A phenylalanine sits on an exposed loop of this target, a HicA family toxin from a type II toxin-antitoxin system in Bacteroides. Beside it lie a tyrosine and a proline, and the site extends to a neighboring helix and to loops bearing histidines.

The target sequence: MKYSEFYKLIEAAGWTIDKGTNHYKYVHPDFDYFIPVARHQSHEVPRGTLESMMKAAGLKKKKEKKENK

The starting design, a helical minibinder of 93 residues: SGLFERLLRDLGIPKQDAVDIARDAGFDDEDIDVFLKVLGIFMPDRDDLEDFLENEERNASQVYRLLVEIGLDPNAIRRALSRIIRRLRRALQ

In silico complex, binder last:
Amino acid sequence: MKYSEFYKLIEAAGWTIDKGTNHYKYVHPDFDYFIPVARHQSHEVPRGTLESMMKAAGLKKKKEKKENK
Amino acid sequence: SGLFERLLRDLGIPKQDAVDIARDAGFDDEDIDVFLKVLGIFMPDRDDLEDFLENEERNASQVYRLLVEIGLDPNAIRRALSRIIRRLRRALQ
Repeated sequence: MKYSEFYKLIEAAGWTIDKGTNHYKYVHPDFDYFIPVARHQSHEVPRGTLESMMKAAGLKKKKEKKENK
Repeated sequence: SGLFERLLRDLGIPKQDAVDIARDAGFDDEDIDVFLKVLGIFMPDRDDLEDFLENEERNASQVYRLLVEIGLDPNAIRRALSRIIRRLRRALQ
């Protein structure tokens, strides 16, 4: 999956771009953090990076913890 | 703030320590914010930090490559990432 395709997915999920800084970022009202924008959006996202970004965007569930405390 | 700030709080690390590491590496305030947010993407909680450290070289390389794609300075990334990982590892001991 290319960066451009990932960003289209998160746009469909309600993330909106903020272009008013030196670094573009995606923001969403349900999250208190942003997702930064890669400069070469036609590049492939490495699998591990894509997994982490999908989880951060709320598009993939984190695994449950083993421990019950 | 966000995911990484919560991780630091959970570990007992003052946020200012992480900010100081990034500034000393050469980042300005905006780059510091980006750097810390990316760390939170890869290490959102303590369990994810522990997983990260089990394959530290590979996982640090992924963080480095993303930060380069965002446009941060590669030399500053290497300095900041090396120091922050060492600080995080010490906190888990």

Each candidate was made from the incumbent, the best design up to that point, and compared with it. All structures and effects on binding here were computed, and none has been tested by experiment.

## Candidate 1: Leu3 to Arg

Leu3, in the binder's first helix, rested against the target's Tyr33. With arginine there, predicted affinity was higher, and this became the incumbent. Arg3 kept Tyr33 and reached the target's Ala56, while binder Asp48 gained a salt bridge to target Lys62. Whether either addition caused the gain was unclear.

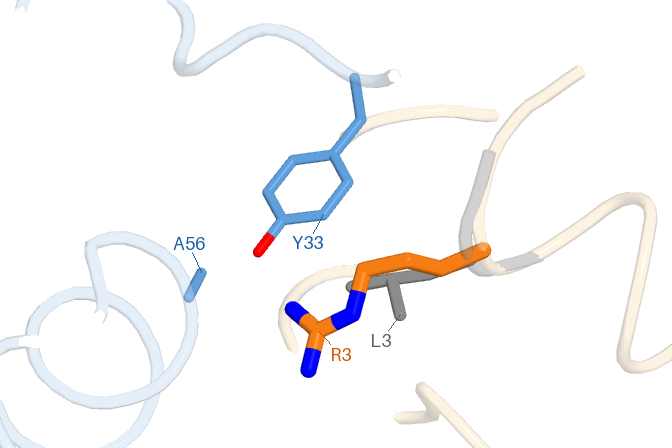
Leu3 to Arg beside Tyr33 and Ala56, with the old side chain gray, the new one orange and target residues blue. These views use one predicted model apiece and draw its polar contacts as dashes; some don't hold up in repeat predictions, and the text doesn't count them.

## Candidate 2: Ile41 to Thr

Ile41, in the binder's third helix, lay against Ser52, Met53 and Ala56 on a target helix. Threonine was predicted to be very harmful, and the complex could no longer be modeled with confidence. A smaller, more polar side chain probably covered this largely nonpolar patch poorly.

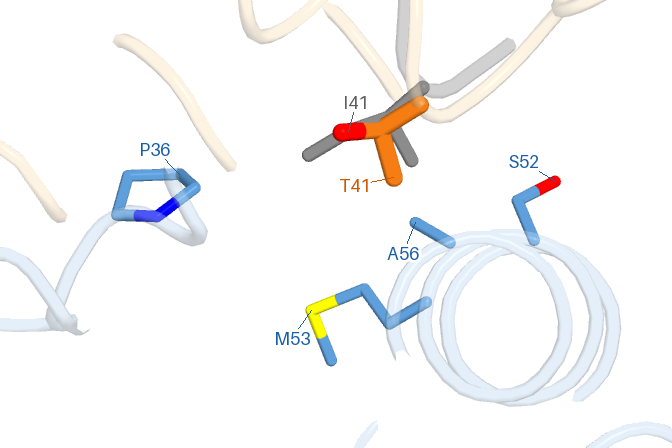
Ile41 to Thr, with the target's Pro36, Ser52, Met53 and Ala56.

## Candidate 3: Lys37 to Tyr

One turn back, the binder's Lys37 leaned on the target's Tyr33 and Phe34. Predicted affinity fell with tyrosine. The new ring touched the same residues, but binder Asp33 lost contact with Phe34, suggesting that the added bulk disturbed the fit along this loop.

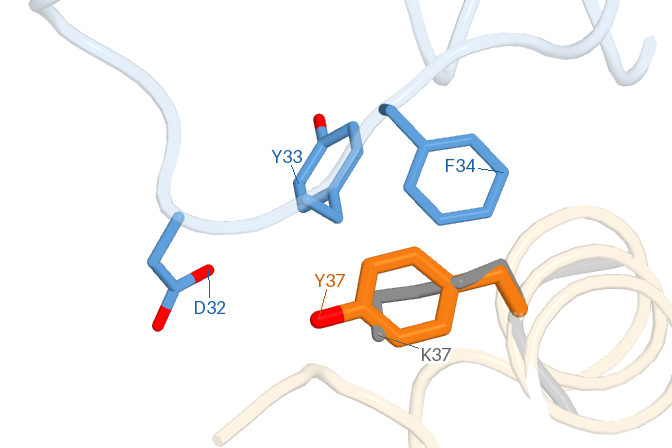
Lys37 to Tyr near the target's Asp32, Tyr33 and Phe34.

## Candidate 4: Ile41 to Lys

This change put lysine in place of the isoleucine facing the target's Ser52, Met53 and Ala56. Predicted affinity was much lower, and no reliable binding arrangement emerged. Burying a charge is costly, and together with the threonine result this pointed to a need for a hydrophobic side chain.

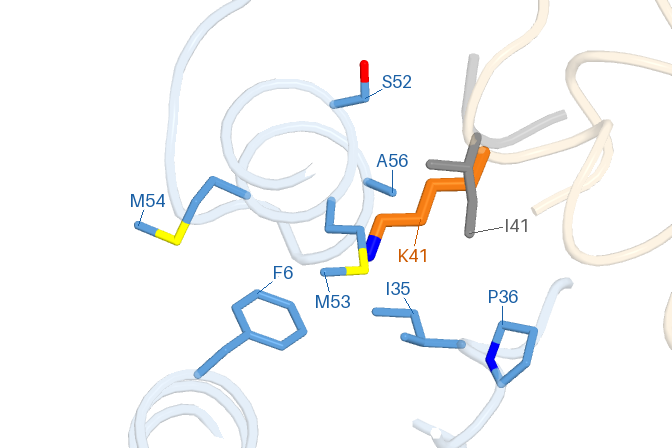
Ile41 to Lys, laid onto the earlier design's pose, among target residues including Pro36, Met53 and Ala56.

## Candidate 5: Ser1 to His

The binder's first residue only grazed the target's Asp32. Histidine was predicted to be harmful. It made similarly faint contact, so the interface offered no clear explanation.

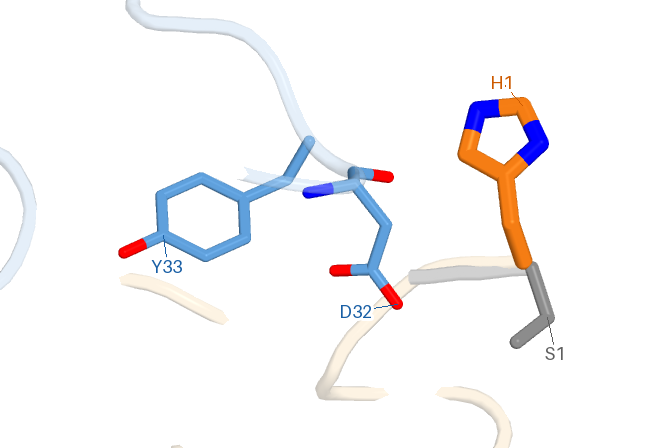
Ser1 to His beside the target's Asp32 and Tyr33.

## Candidate 6: Phe42 to Thr and Asp51 to Gln

Binder Phe42 covered the target's Thr49 and Ser52, and Asp51, in the fourth helix, paired with target Lys65. Together the changes gave a far lower predicted affinity.

Thr42 just brushed Ser52, and Gln51 had no lasting partner. The binder also lost the salt bridges from Asp45 and Asp48 to target Lys62, and the contact between its Gln62 and target Gly48. Removing the ring, the charge or both could have been responsible.

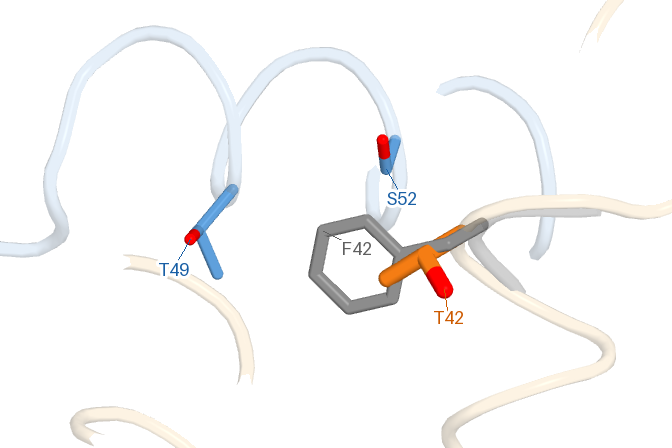
Phe42 to Thr against the target's Thr49 and Ser52.

## Candidate 7: Gly2 to Ala

Gly2 of the binder made only glancing contact with the target's Asp32. Adding a methyl group lowered predicted affinity. Ala2 did settle against Asp32, but a nonpolar group offers little to a carboxylate and may have crowded it.

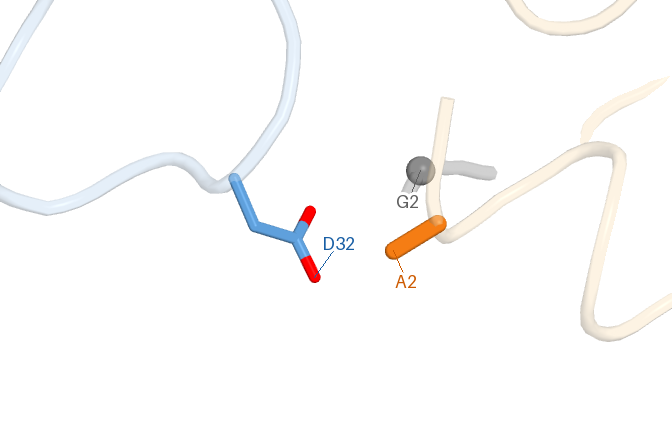
Gly2 to Ala next to the target's Asp32.

## Candidate 8: Leu66 to Phe

Leu66, in the binder's fifth helix, touched the target's Tyr3, Thr49 and Met53. Phenylalanine was predicted to be helpful and was carried forward. It kept those neighbors and added target Pro36, while binder Glu30 picked up target Thr21. In this design, the broader ring plausibly filled the hydrophobic space better.

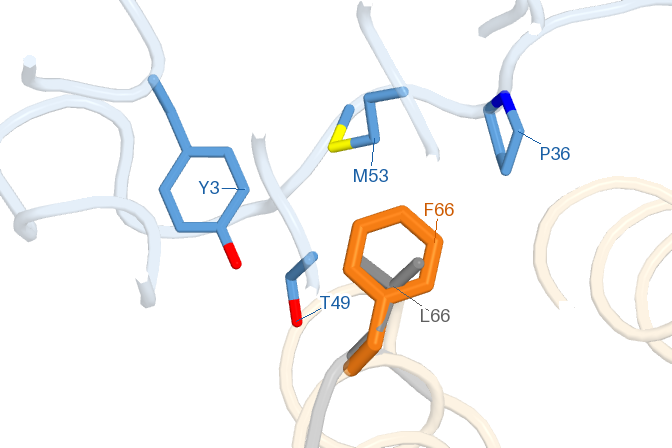
Leu66 to Phe among the target's Tyr3, Pro36, Thr49 and Met53.

## Candidate 9: Asp33 to Arg and Ile70 to Tyr

Binder Asp33 lay against target Phe34. Ile70, in the fifth helix, nestled against the target's Pro36, Val37 and Ala38 and hydrogen bonded through its backbone to Arg39. The pair was predicted to be very harmful, leaving the binder's placement uncertain. Tyrosine may have been too large, though the charge reversal could also have contributed.

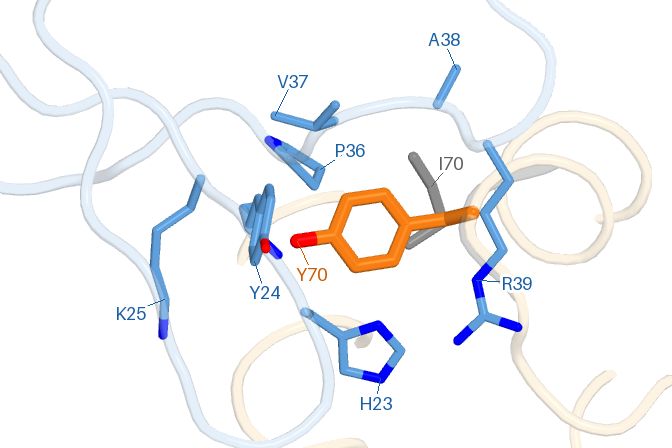
Ile70 to Tyr, laid onto the earlier design's pose, near target residues including His23, Pro36 and Arg39.

## Candidate 10: Arg6 to Asn and Ile70 to Tyr

Here the change at Ile70, beside target Pro36, came with one at binder Arg6, which formed a salt bridge with target Asp32. Predicted affinity dropped steeply, again without a trustworthy model of the complex. Tyr70 was the shared suspect, although it was never tried alone.

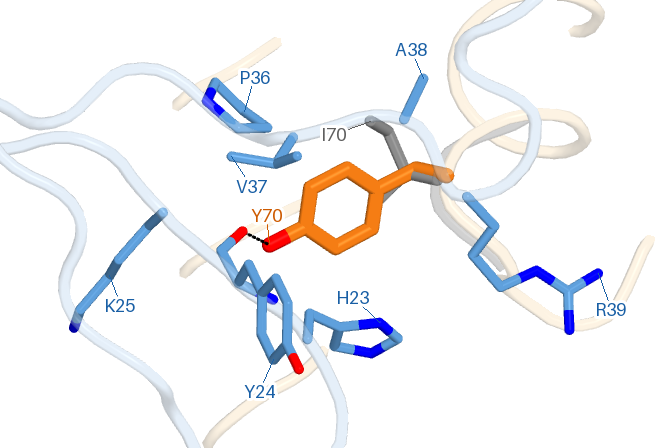
Ile70 to Tyr, with target residues including His23, Pro36, Ala38 and Arg39.

## Candidate 11: Glu69 to Asp

The binder's Glu69 touched the target's Tyr3 and Ala38, hydrogen bonded to His43, and made a backbone-to-backbone hydrogen bond with Arg39. Shortening it was predicted to be harmful. Asp69 kept the backbone bond and found a hydrogen bond to Tyr3, but lost His43 and the packing. Glutamate's extra reach apparently mattered.

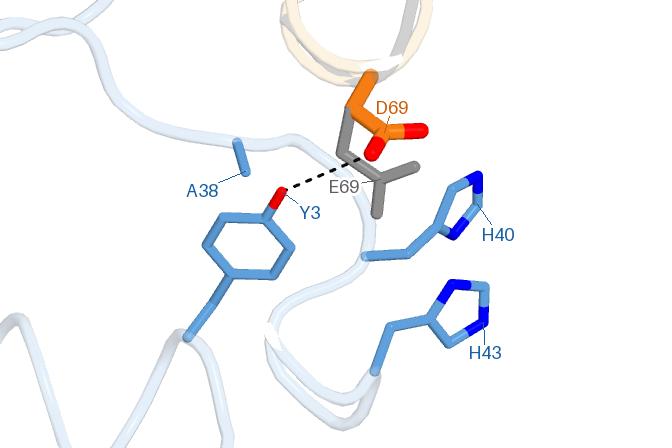
Glu69 to Asp, with the target's Tyr3, Ala38, His40 and His43.

## Candidate 12: Asp47 to Pro

Asp47, in the binder's fourth helix, scarcely met the target's Lys65. Proline brought a much lower predicted affinity and made no consistent target contact.

Elsewhere, binder Arg3, Ile41 and Asp45 let go of target Ala56, Met53 and Lys62, respectively. New hydrogen bonds from binder Glu30 to target Thr21 and from binder Gln62 to the backbone of target Gly48 did not compensate. Proline's rigid backbone may have shifted the binder's helices.

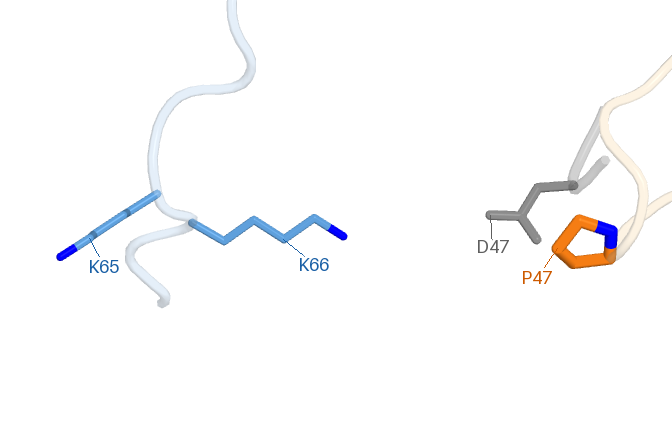
Asp47 to Pro near the target's Lys65 and Lys66.

## Candidate 13: Lys37 to Asn

Binder Lys37 still rested on the target's Tyr33 and Phe34. Asparagine raised predicted affinity, making a new incumbent. Asn37 lay against Phe34 and hydrogen bonded to its backbone. Binder Arg3 gained a hydrogen bond to Tyr33, while Glu30 stopped packing against target Thr21. A short amide seemed to suit the loop's exposed backbone better than lysine or tyrosine had.

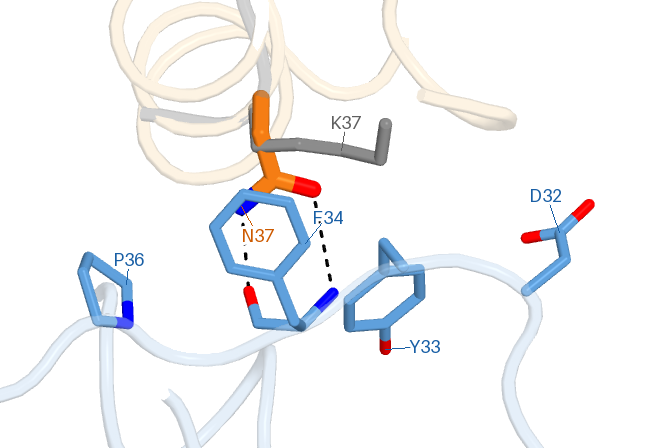
Lys37 to Asn alongside the target's Asp32, Tyr33, Phe34 and Pro36.

## Candidate 14: Asp47 to Thr

By now the binder's Asp47 had no regular target partner. Threonine was predicted to be harmless but no improvement, so the incumbent stayed. Thr47 found no partner either, which suggested that proline's penalty came from backbone geometry more than lost charge.

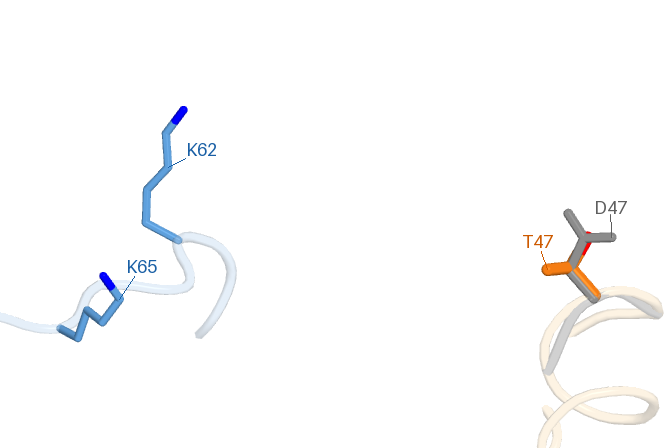
Asp47 to Thr near the target's Lys62 and Lys65.

## Candidate 15: Glu30 to Asp and Phe66 to Leu

Glu30, in the binder's third helix, hydrogen bonded to the target's Thr21 and Asn22 and to the backbone of Asn22 and His23. Phe66 touched target Tyr3, Pro36, Thr49 and Met53. Predicted affinity was higher with both changes, and both were kept.

Asp30 bonded only to Asn22, Leu66 touched only Tyr3 and Thr49, and binder Ile41 gained Pro36. These mostly reduced contacts did not explain the gain. Phenylalanine had beaten leucine earlier, so Asp30 may have been responsible, but it was not tested separately.

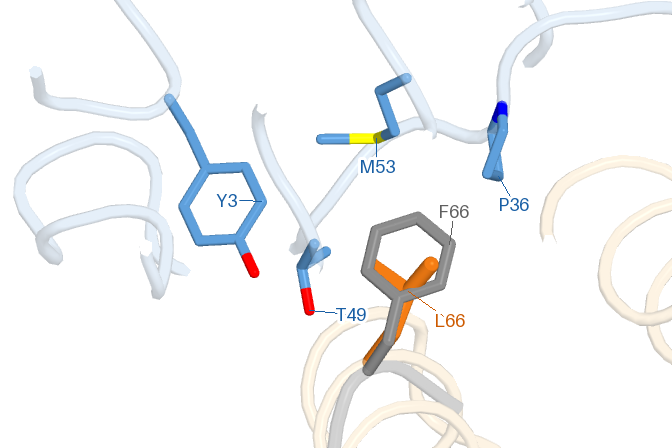
Phe66 to Leu among the target's Tyr3, Pro36, Thr49 and Met53.

## Candidate 16: Arg3 to Ile

Binder Arg3 hydrogen bonded to the target's Tyr33 and lay against both it and Ala56. With isoleucine, predicted affinity was about the same, and arginine stayed. Ile3 kept only the packing against Tyr33, so arginine's additional contacts appeared dispensable in this design.

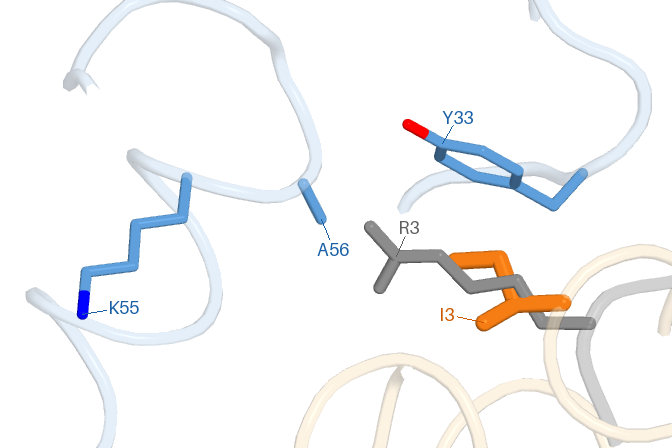
Arg3 to Ile, with the target's Tyr33, Lys55 and Ala56.

## Candidate 17: Arg6 to Gln

The binder's Arg6 still paired with target Asp32. Glutamine was predicted to be harmless, without displacing the incumbent. Gln6 made no persistent contact, implying that the salt bridge contributed little, as is common for exposed charge pairs. That strengthened the suspicion against Tyr70 in candidate 10.

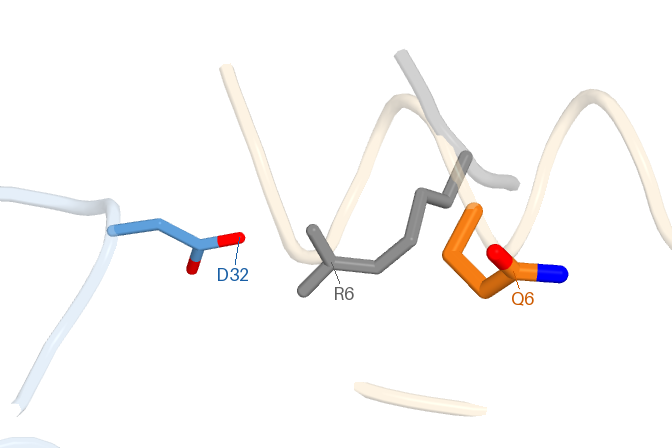
Arg6 to Gln beside the target's Asp32.

## What the target asks of a binder

The best design was candidate 15, which differed from the start by Leu3 to Arg, Glu30 to Asp and Lys37 to Asn. Its predicted affinity was far higher than the starting design's, and its interface was modeled with confidence.

Its sequence: SGRFERLLRDLGIPKQDAVDIARDAGFDDDDIDVFLNVLGIFMPDRDDLEDFLENEERNASQVYRLLVEIGLDPNAIRRALSRIIRRLRRALQ

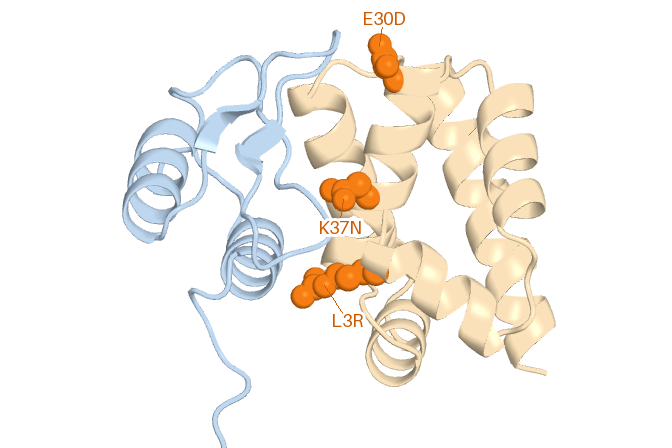
The final complex, with the target pale blue, the binder pale orange and side chains that differ from the start as orange spheres.

The predictions favored a hydrophobic center, with binder Ile41 against the target's Pro36, Ser52, Met53 and Ala56, and leucine or phenylalanine at 66 against target Tyr3 and Thr49. Binder Phe42 and Ile70 also looked worth keeping, although both were only changed in pairs.

Around that center, the models favored a short amide at binder position 37 for the backbone of target Phe34, and a glutamate at 69 long enough to reach target His43. In the best design, binder Asp30 bonded to target Asn22, and Asp45 and Asp48 paired with target Lys62. Binder positions 3 and 6 allowed some variation.

In the binder, the predictions argued against polar or charged side chains at 41, tyrosine at 37 and probably at 70, proline at 47, and added bulk at positions 1 and 2.